Biochemist: What is the target, and where is the site?

Structural biologist: It is a bacterial protein containing a polymerase nucleotidyl transferase domain. The site spans helices, strands and loops, mixing hydrophobic and charged side chains. All structures and outcomes here are computed, not measured.

Biochemist: The target sequence is: MIPELNQSGVLPPFIPEQGPTDPAGMAPYKTTITEFIHRYAHTFERRAILRGLLDYRRKLKSIGVRNGFQWLDGSFVEDVELNRGRPPSDVDIVTFALRPTNDLELWKKLVYENTDLFLPNEAKQKYCCDAYFVDLNTHPIHVVSNTRYWFGLFSHQRESYLWKGMVEIPIDCSDDEALEILDREAGNA

The starting binder, a nanobody numbered sequentially along its chain, is: QVQLQESGGGLVQAGGSLRLSCKASGILLSLSPVTWYRQAPGKERELVALILILGLETTVDSVKGRFTISRDNVQNTVYLEMNNLKPEDTAVYYCNAYSGARKRFYWGQGTQVTVSS

Computed backbone of the complex, before any changes:
Amino acid sequence: MIPELNQSGVLPPFIPEQGPTDPAGMAPYKTTITEFIHRYAHTFERRAILRGLLDYRRKLKSIGVRNGFQWLDGSFVEDVELNRGRPPSDVDIVTFALRPTNDLELWKKLVYENTDLFLPNEAKQKYCCDAYFVDLNTHPIHVVSNTRYWFGLFSHQRESYLWKGMVEIPIDCSDDEALEILDREAGNA
Amino acid sequence: QVQLQESGGGLVQAGGSLRLSCKASGILLSLSPVTWYRQAPGKERELVALILILGLETTVDSVKGRFTISRDNVQNTVYLEMNNLKPEDTAVYYCNAYSGARKRFYWGQGTQVTVSS
């Protein structure tokens, strides 16, 4: 479940009633793609970004990247319209996943054939996703180092350094209901 | 200020080798995917090789087995080792990185590689 924004217009780093010591009340907040769509699809600009996110997720799954999760962050999970007077332009995403194959050469080929999933510049242009990939088959020391970096970066609002939370969703789920909801929200706009 | 600087280009005979370097300042290349592109005269810029944040490296099929990309985190430098060079590898080679912290792309100015027959 995604908590309400705090007084600063960001997700809280932890749910105040649970304090900073209960893992269940700390960011990243685990949720579903459907709940995420429901929460954030309230403007035309946001719906365009969310459609890009669903396309990005569909392509990831199409090449077998299913075993893992994604962190979602950036101004997209904030009240950026109020706080900055403009819509968000993308969603920040880090995908943490196991490889779809144990064949290293096949994996390398999948990566260079699908650079729109793995290079942030291409993902941003094609999917409105400022997207990064953390390969969980890498040596655990490096996975830990990278996870700490992304958690730290995603836990702070740009420029102000305000401590904030973020959202976590699984990769391996059907996005069909989320897409139907998104199409219905667009029709009601 | 972020700066990427390529070096190591030059004139080489076909079958020869070169090692290109992309040295960065103001950005950590260990926290960015880094790509090598090349552009031959009159042609579009094309991807050659990439290395992801956690070190997975790959090259396009046309240079597979001849080119290797690697990273030295201590020197904050990415390399493109080019072996068995062919005249069709003649191009200006560029490195590119993206900063998640700054949300910006950075390009080097390029280094010329010329392979004579």

Does E57D/Y98R weaken the interaction?

Structural biologist: No, the predicted interaction is essentially unaffected. In CDR2, Asp57 keeps glutamate's salt bridge to target Lys108 and adds a backbone hydrogen bond. In CDR3, Arg98 replaces tyrosine's hydrogen bond to target Asp130 with a salt bridge, but nears the like-charged target Lys124. The starting design remains the incumbent, our best so far.

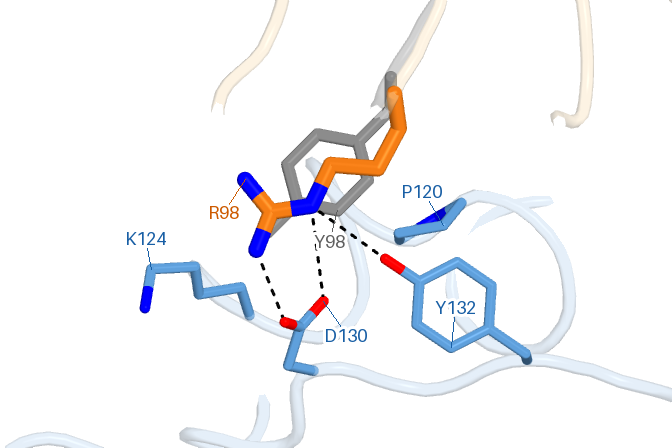
Y98R beside target Pro120, Lys124, Asp130 and Tyr132, with the old side chain gray, the new one orange and target residues blue. In every panel, a dashed line is a polar contact in that particular model; the description keeps to bonds found in a majority of the models.

Biochemist: What verdict would you give Y98R alone?

Structural biologist: Favourable; predicted binding goes up, and the edit is kept. Arg98 preserves tyrosine's packing against target Pro120 and Tyr132, hydrogen-bonds to the latter and pairs with target Asp130. E57D apparently cancelled this gain, though its contacts don't show why.

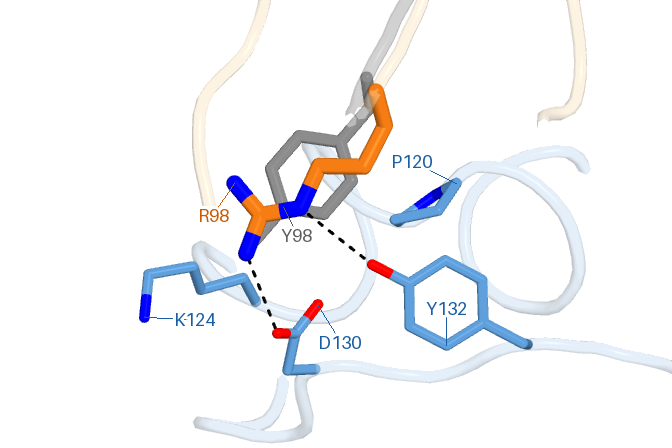
Y98R with target Pro120, Lys124, Asp130 and Tyr132.

Biochemist: Is binding worse or better with G100S?

Structural biologist: Better, by prediction, so it joins the incumbent. This CDR3 glycine only grazed target Tyr132 and Leu153. Serine nestles against target Tyr132 and Trp150 and hydrogen-bonds to target Tyr149, suggesting that a small hydroxyl side chain suits this aromatic patch.

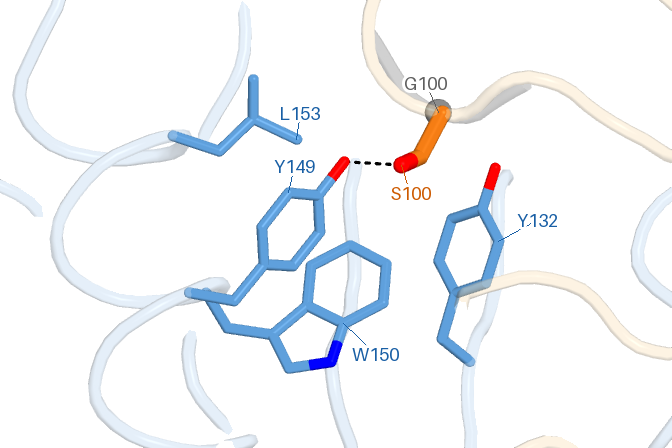
G100S with target Tyr132, Tyr149, Trp150 and Leu153.

Biochemist: How would T58E/F105S change the interaction?

Structural biologist: It would weaken it greatly in the model, so we drop both. In CDR2, Glu58 loses threonine's hydrogen bond to the target's Lys108 backbone and its contact with target Val111, and approaches the target's negative Glu105. In CDR3, Ser105 trades phenylalanine's packing against target Pro120 and Asn121 for a hydrogen bond to that asparagine. Repulsion may contribute, but neither edit is isolated.

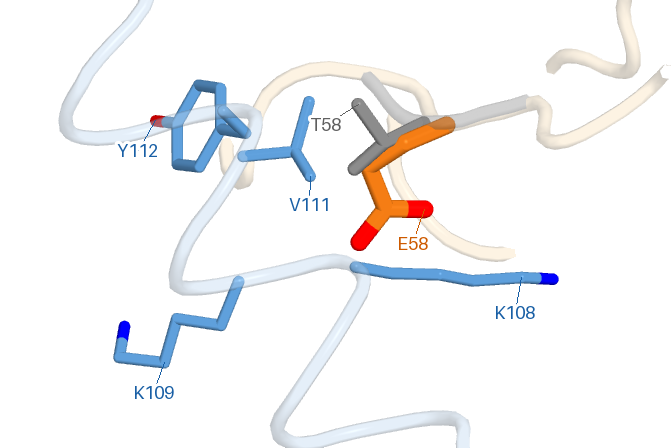
T58E with target Lys108, Lys109, Val111 and Tyr112.

Biochemist: Does A101P weaken the interaction?

Structural biologist: Yes, it is predicted to, and alanine stays. That CDR3 alanine brushes target Tyr149, Leu153 and Arg158. Proline lies against target Tyr132, Trp150 and Leu153, but binder Ser100 loses its Tyr132 contact and its hydrogen bond to target Tyr149. The rigid ring probably reshapes the loop at its neighbour's expense.

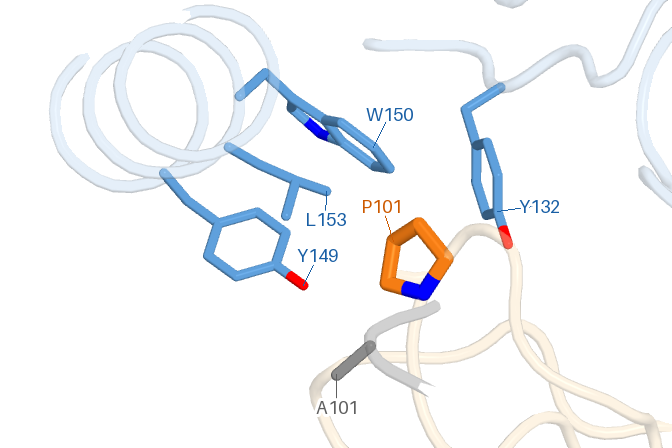
A101P with target Tyr132, Tyr149, Trp150 and Leu153, the old binder laid onto the new pose.

Biochemist: Your verdict on L52Y?

Structural biologist: Unfavourable; computed binding goes down, so leucine stays. Leu52 in CDR2 rests against target Val111 and Phe118. Tyrosine hydrogen-bonds to the backbone of target Phe118 and Phe133 and touches both residues, but leaves Val111, while binder Leu50 loses target Leu119. The new bonds may not repay the disturbed hydrophobic packing.

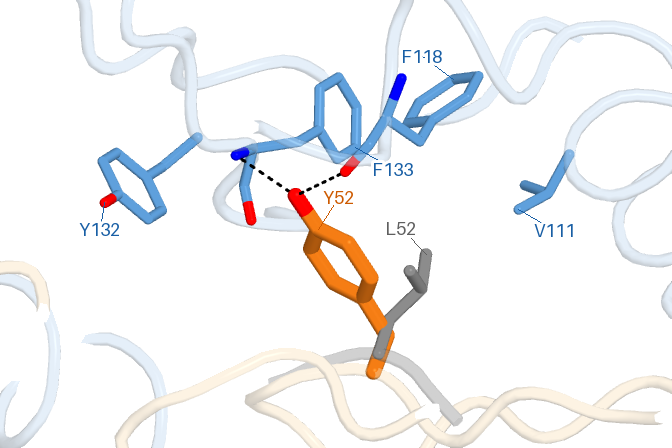
L52Y with target Val111, Phe118, Tyr132 and Phe133.

Biochemist: Is binding worse or better with A101W?

Structural biologist: Neither; the prediction is about unchanged, and the incumbent stands. Tryptophan turns alanine's glancing contacts into packing against target Leu153 and Tyr161, while binder Lys64 loses its salt bridge to target Glu105. There seems to be room for bulk, without a net reward.

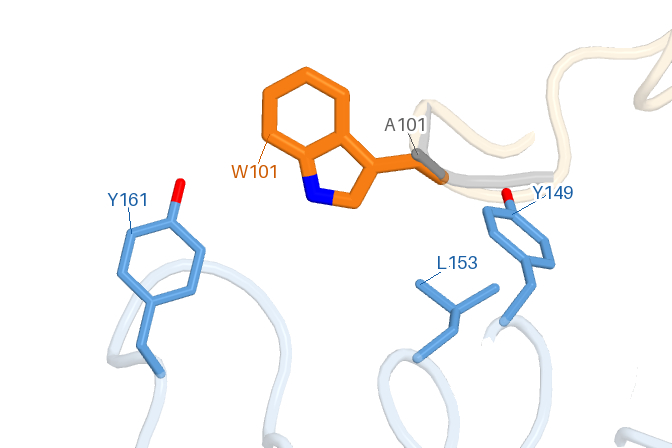
A101W with target Tyr149, Leu153 and Tyr161.

Biochemist: How would L54N/L56F change the interaction?

Structural biologist: It is expected to weaken it sharply, so both CDR2 leucines stay. Leu54 touches target Val134, Thr138, His142 and Asn146; asparagine keeps only Thr138 and adds target Asp135. Phe56 retains leucine's contacts with target Trp107, Lys108 and Val111 and also reaches target Arg99 and Leu104. Either lost hydrophobic contact at 54 or crowding at 56 could be responsible.

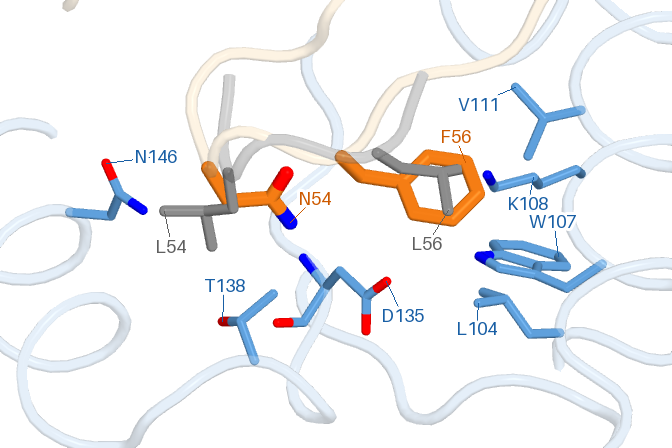
L54N/L56F with target Leu104, Trp107, Lys108, Val111, Asp135, Thr138 and Asn146.

Biochemist: Does P33A/F105E weaken the interaction?

Structural biologist: No, the modelled interaction tightens, and both edits are kept. In CDR1, Ala33 only skims target Pro120, where proline sat snugly. Binder Glu105 gives up phenylalanine's contact with Pro120 but stays against target Asn121 and hydrogen-bonds to it. CDR2 contacts shift too: binder Ile53 gains target Trp150, and binder Leu54's backbone bonds to target Asn146. The binder may settle differently, but neither edit can claim the credit.

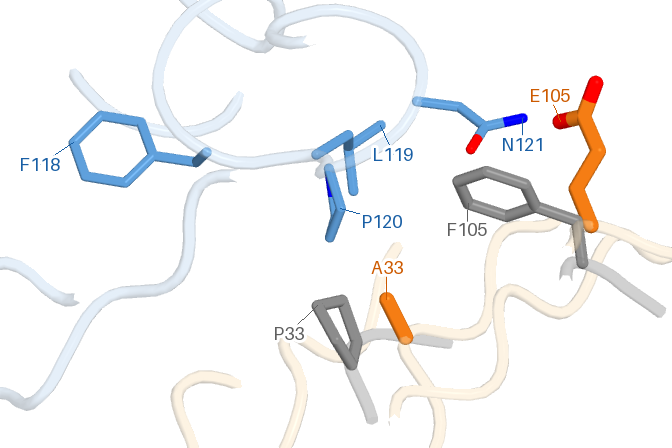
P33A/F105E with target Phe118, Leu119, Pro120 and Asn121.

Biochemist: What verdict would you give A33T?

Structural biologist: Neutral; predicted binding is flat, so alanine stays. Threonine restores closer contact with target Pro120, while binder Leu52 loses target Val111, perhaps an even exchange.

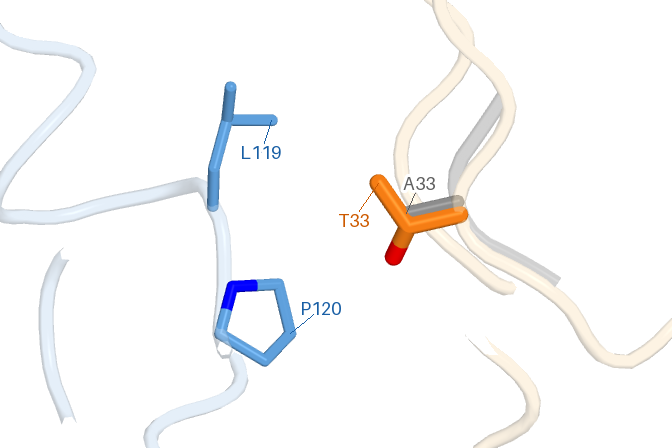
A33T with target Leu119 and Pro120.

Biochemist: Is binding worse or better with T58F?

Structural biologist: Far worse in the prediction, so threonine stays. Phenylalanine keeps threonine's contact with target Lys108 and adds target Val111. Meanwhile binder Leu50 and Leu52 lose Val111, and Leu50 also loses target Tyr112. The ring may fit poorly against this helix.

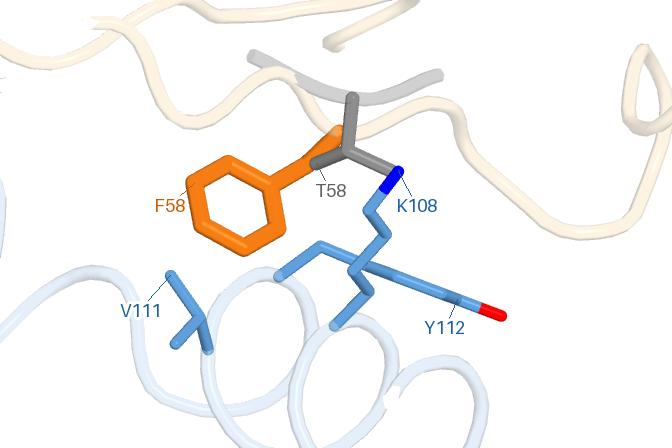
T58F with target Lys108, Val111 and Tyr112.

Biochemist: How would T58L/R98N change the interaction?

Structural biologist: It likely wouldn't, by the model, and the incumbent stands. Leu58 reaches beyond target Lys108 to Val111 and Tyr112. Asn98 gives up the salt bridge to target Asp130 but hydrogen-bonds to target Asn121, including its backbone. Binder Asp61 gains a salt bridge to target Lys109, which may compensate. Binder Leu50 and Leu52 lose the same contacts as with T58F, so those losses alone don't explain that step.

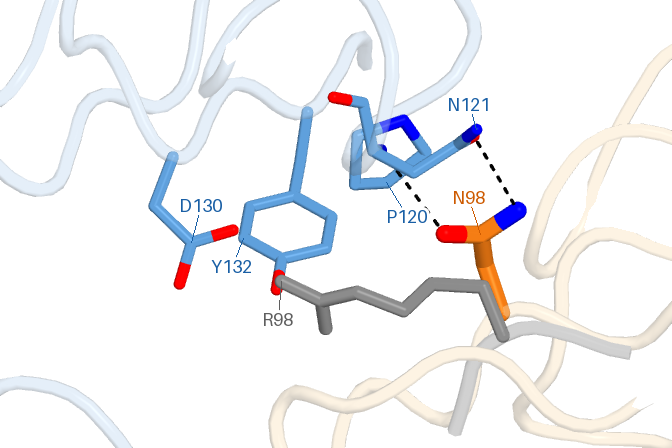
R98N with target Pro120, Asn121, Asp130 and Tyr132.

Biochemist: Does I53V/A101L weaken the interaction?

Structural biologist: No, it is predicted to tighten, and both enter the incumbent. In CDR2, Val53 touches target Tyr132 and Trp150, as isoleucine did. Leu101 loses alanine's backbone hydrogen bond to target Arg158 and makes only faint contacts. Binder Ala33 closes on target Pro120, and binder Ser100 regains target Tyr132. The edited residues' own contacts don't explain the gain.

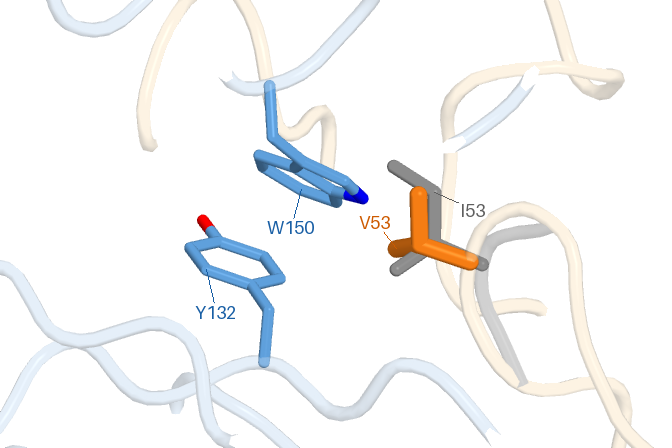
I53V with target Tyr132 and Trp150.

Biochemist: Your verdict on L31K?

Structural biologist: Neutral; computed binding is level, and leucine stays. Both side chains lie against target Tyr149 from CDR1, lysine's hydrocarbon stem presumably standing in for leucine.

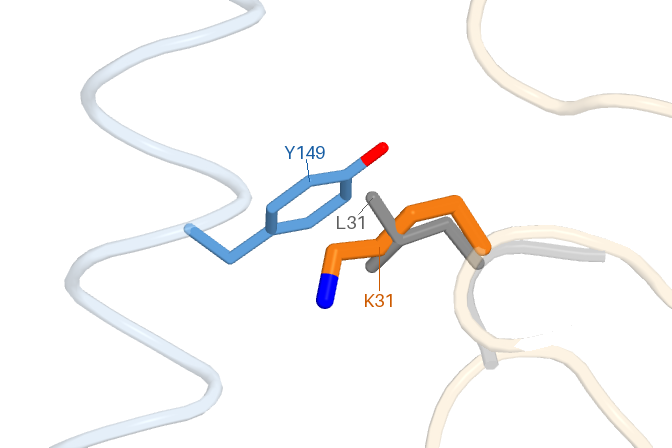
L31K with target Tyr149.

Biochemist: Is binding worse or better with R98Y?

Structural biologist: Neither; predicted binding is about the same, so arginine stays. Tyrosine swaps the salt bridge to target Asp130 for a hydrogen bond, loses the bond to target Tyr132, touches target Asn121 and removes the like charge near target Lys124. Arginine's earlier advantage seems to depend on the surrounding design.

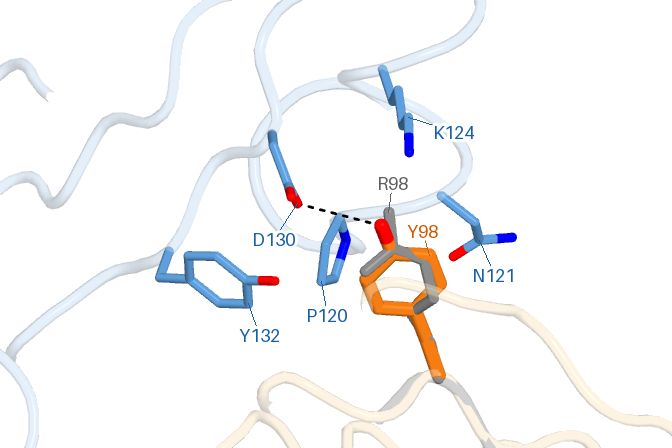
R98Y with target Pro120, Asn121, Lys124, Asp130 and Tyr132.

Biochemist: How would T59Q/S100G change the interaction?

Structural biologist: It would weaken it greatly, by prediction, so neither is kept. In CDR2, Gln59 just grazes target Tyr112, as threonine did. Gly100 loses serine's packing against target Tyr132 and Trp150 and its hydrogen bond to target Tyr149. The earlier G100S step points to that loss, though T59Q could contribute.

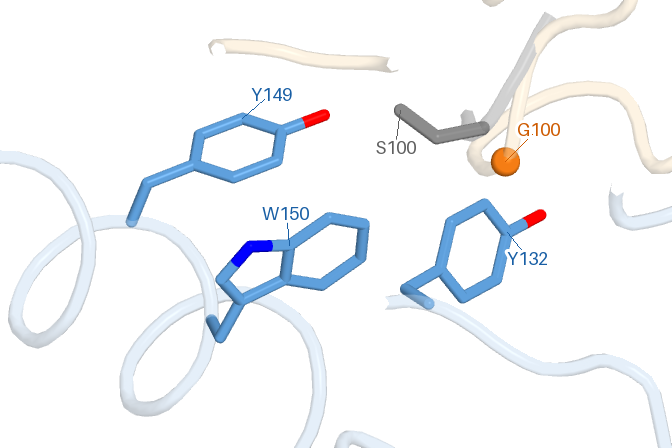
S100G with target Tyr132, Tyr149 and Trp150.

Biochemist: Which design is best overall?

Structural biologist: The one carrying P33A/I53V/Y98R/G100S/A101L/F105E. It is predicted to bind far better than the start, with a confidently modelled interface.

Its sequence is: QVQLQESGGGLVQAGGSLRLSCKASGILLSLSAVTWYRQAPGKERELVALILVLGLETTVDSVKGRFTISRDNVQNTVYLEMNNLKPEDTAVYYCNARSSLRKREYWGQGTQVTVSS

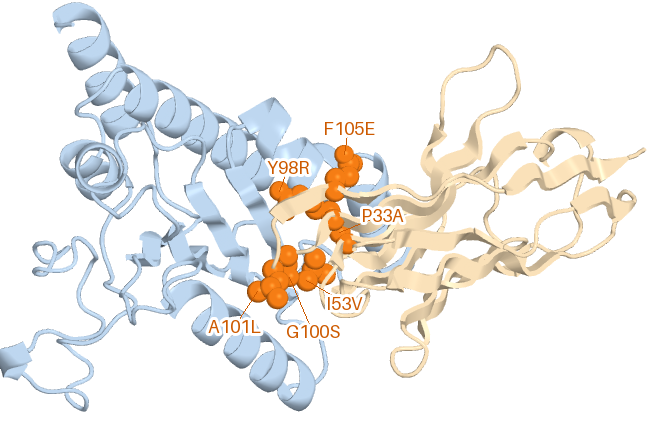
The final complex, target pale blue and binder pale orange, with side chains that differ from the start as orange spheres.

Biochemist: So what does this target want from a binder?

Structural biologist: The predictions favour an aliphatic CDR2, with leucines at 50, 52 and 56 around target Val111, Leu54 against target Asn146 and Tyr149, and Val53 against target Tyr132 and Trp150. In CDR3, they favour a small hydroxyl side chain at 100 that bonds to target Tyr149. Binder Arg98 and Lys103 meet target Asp130, with Lys103 also reaching target Asp92, although tyrosine can serve at 98. Binder Glu105 bonds to target Asn121 and was favoured together with Ala33.

They disfavour aromatic rings at binder positions 52 and 58, proline at 101 and glycine at 100. T58E/F105S and L54N/L56F are also best avoided, though these were judged only as pairs. Added bulk seems to earn little here, especially when neighbouring residues lose their fit.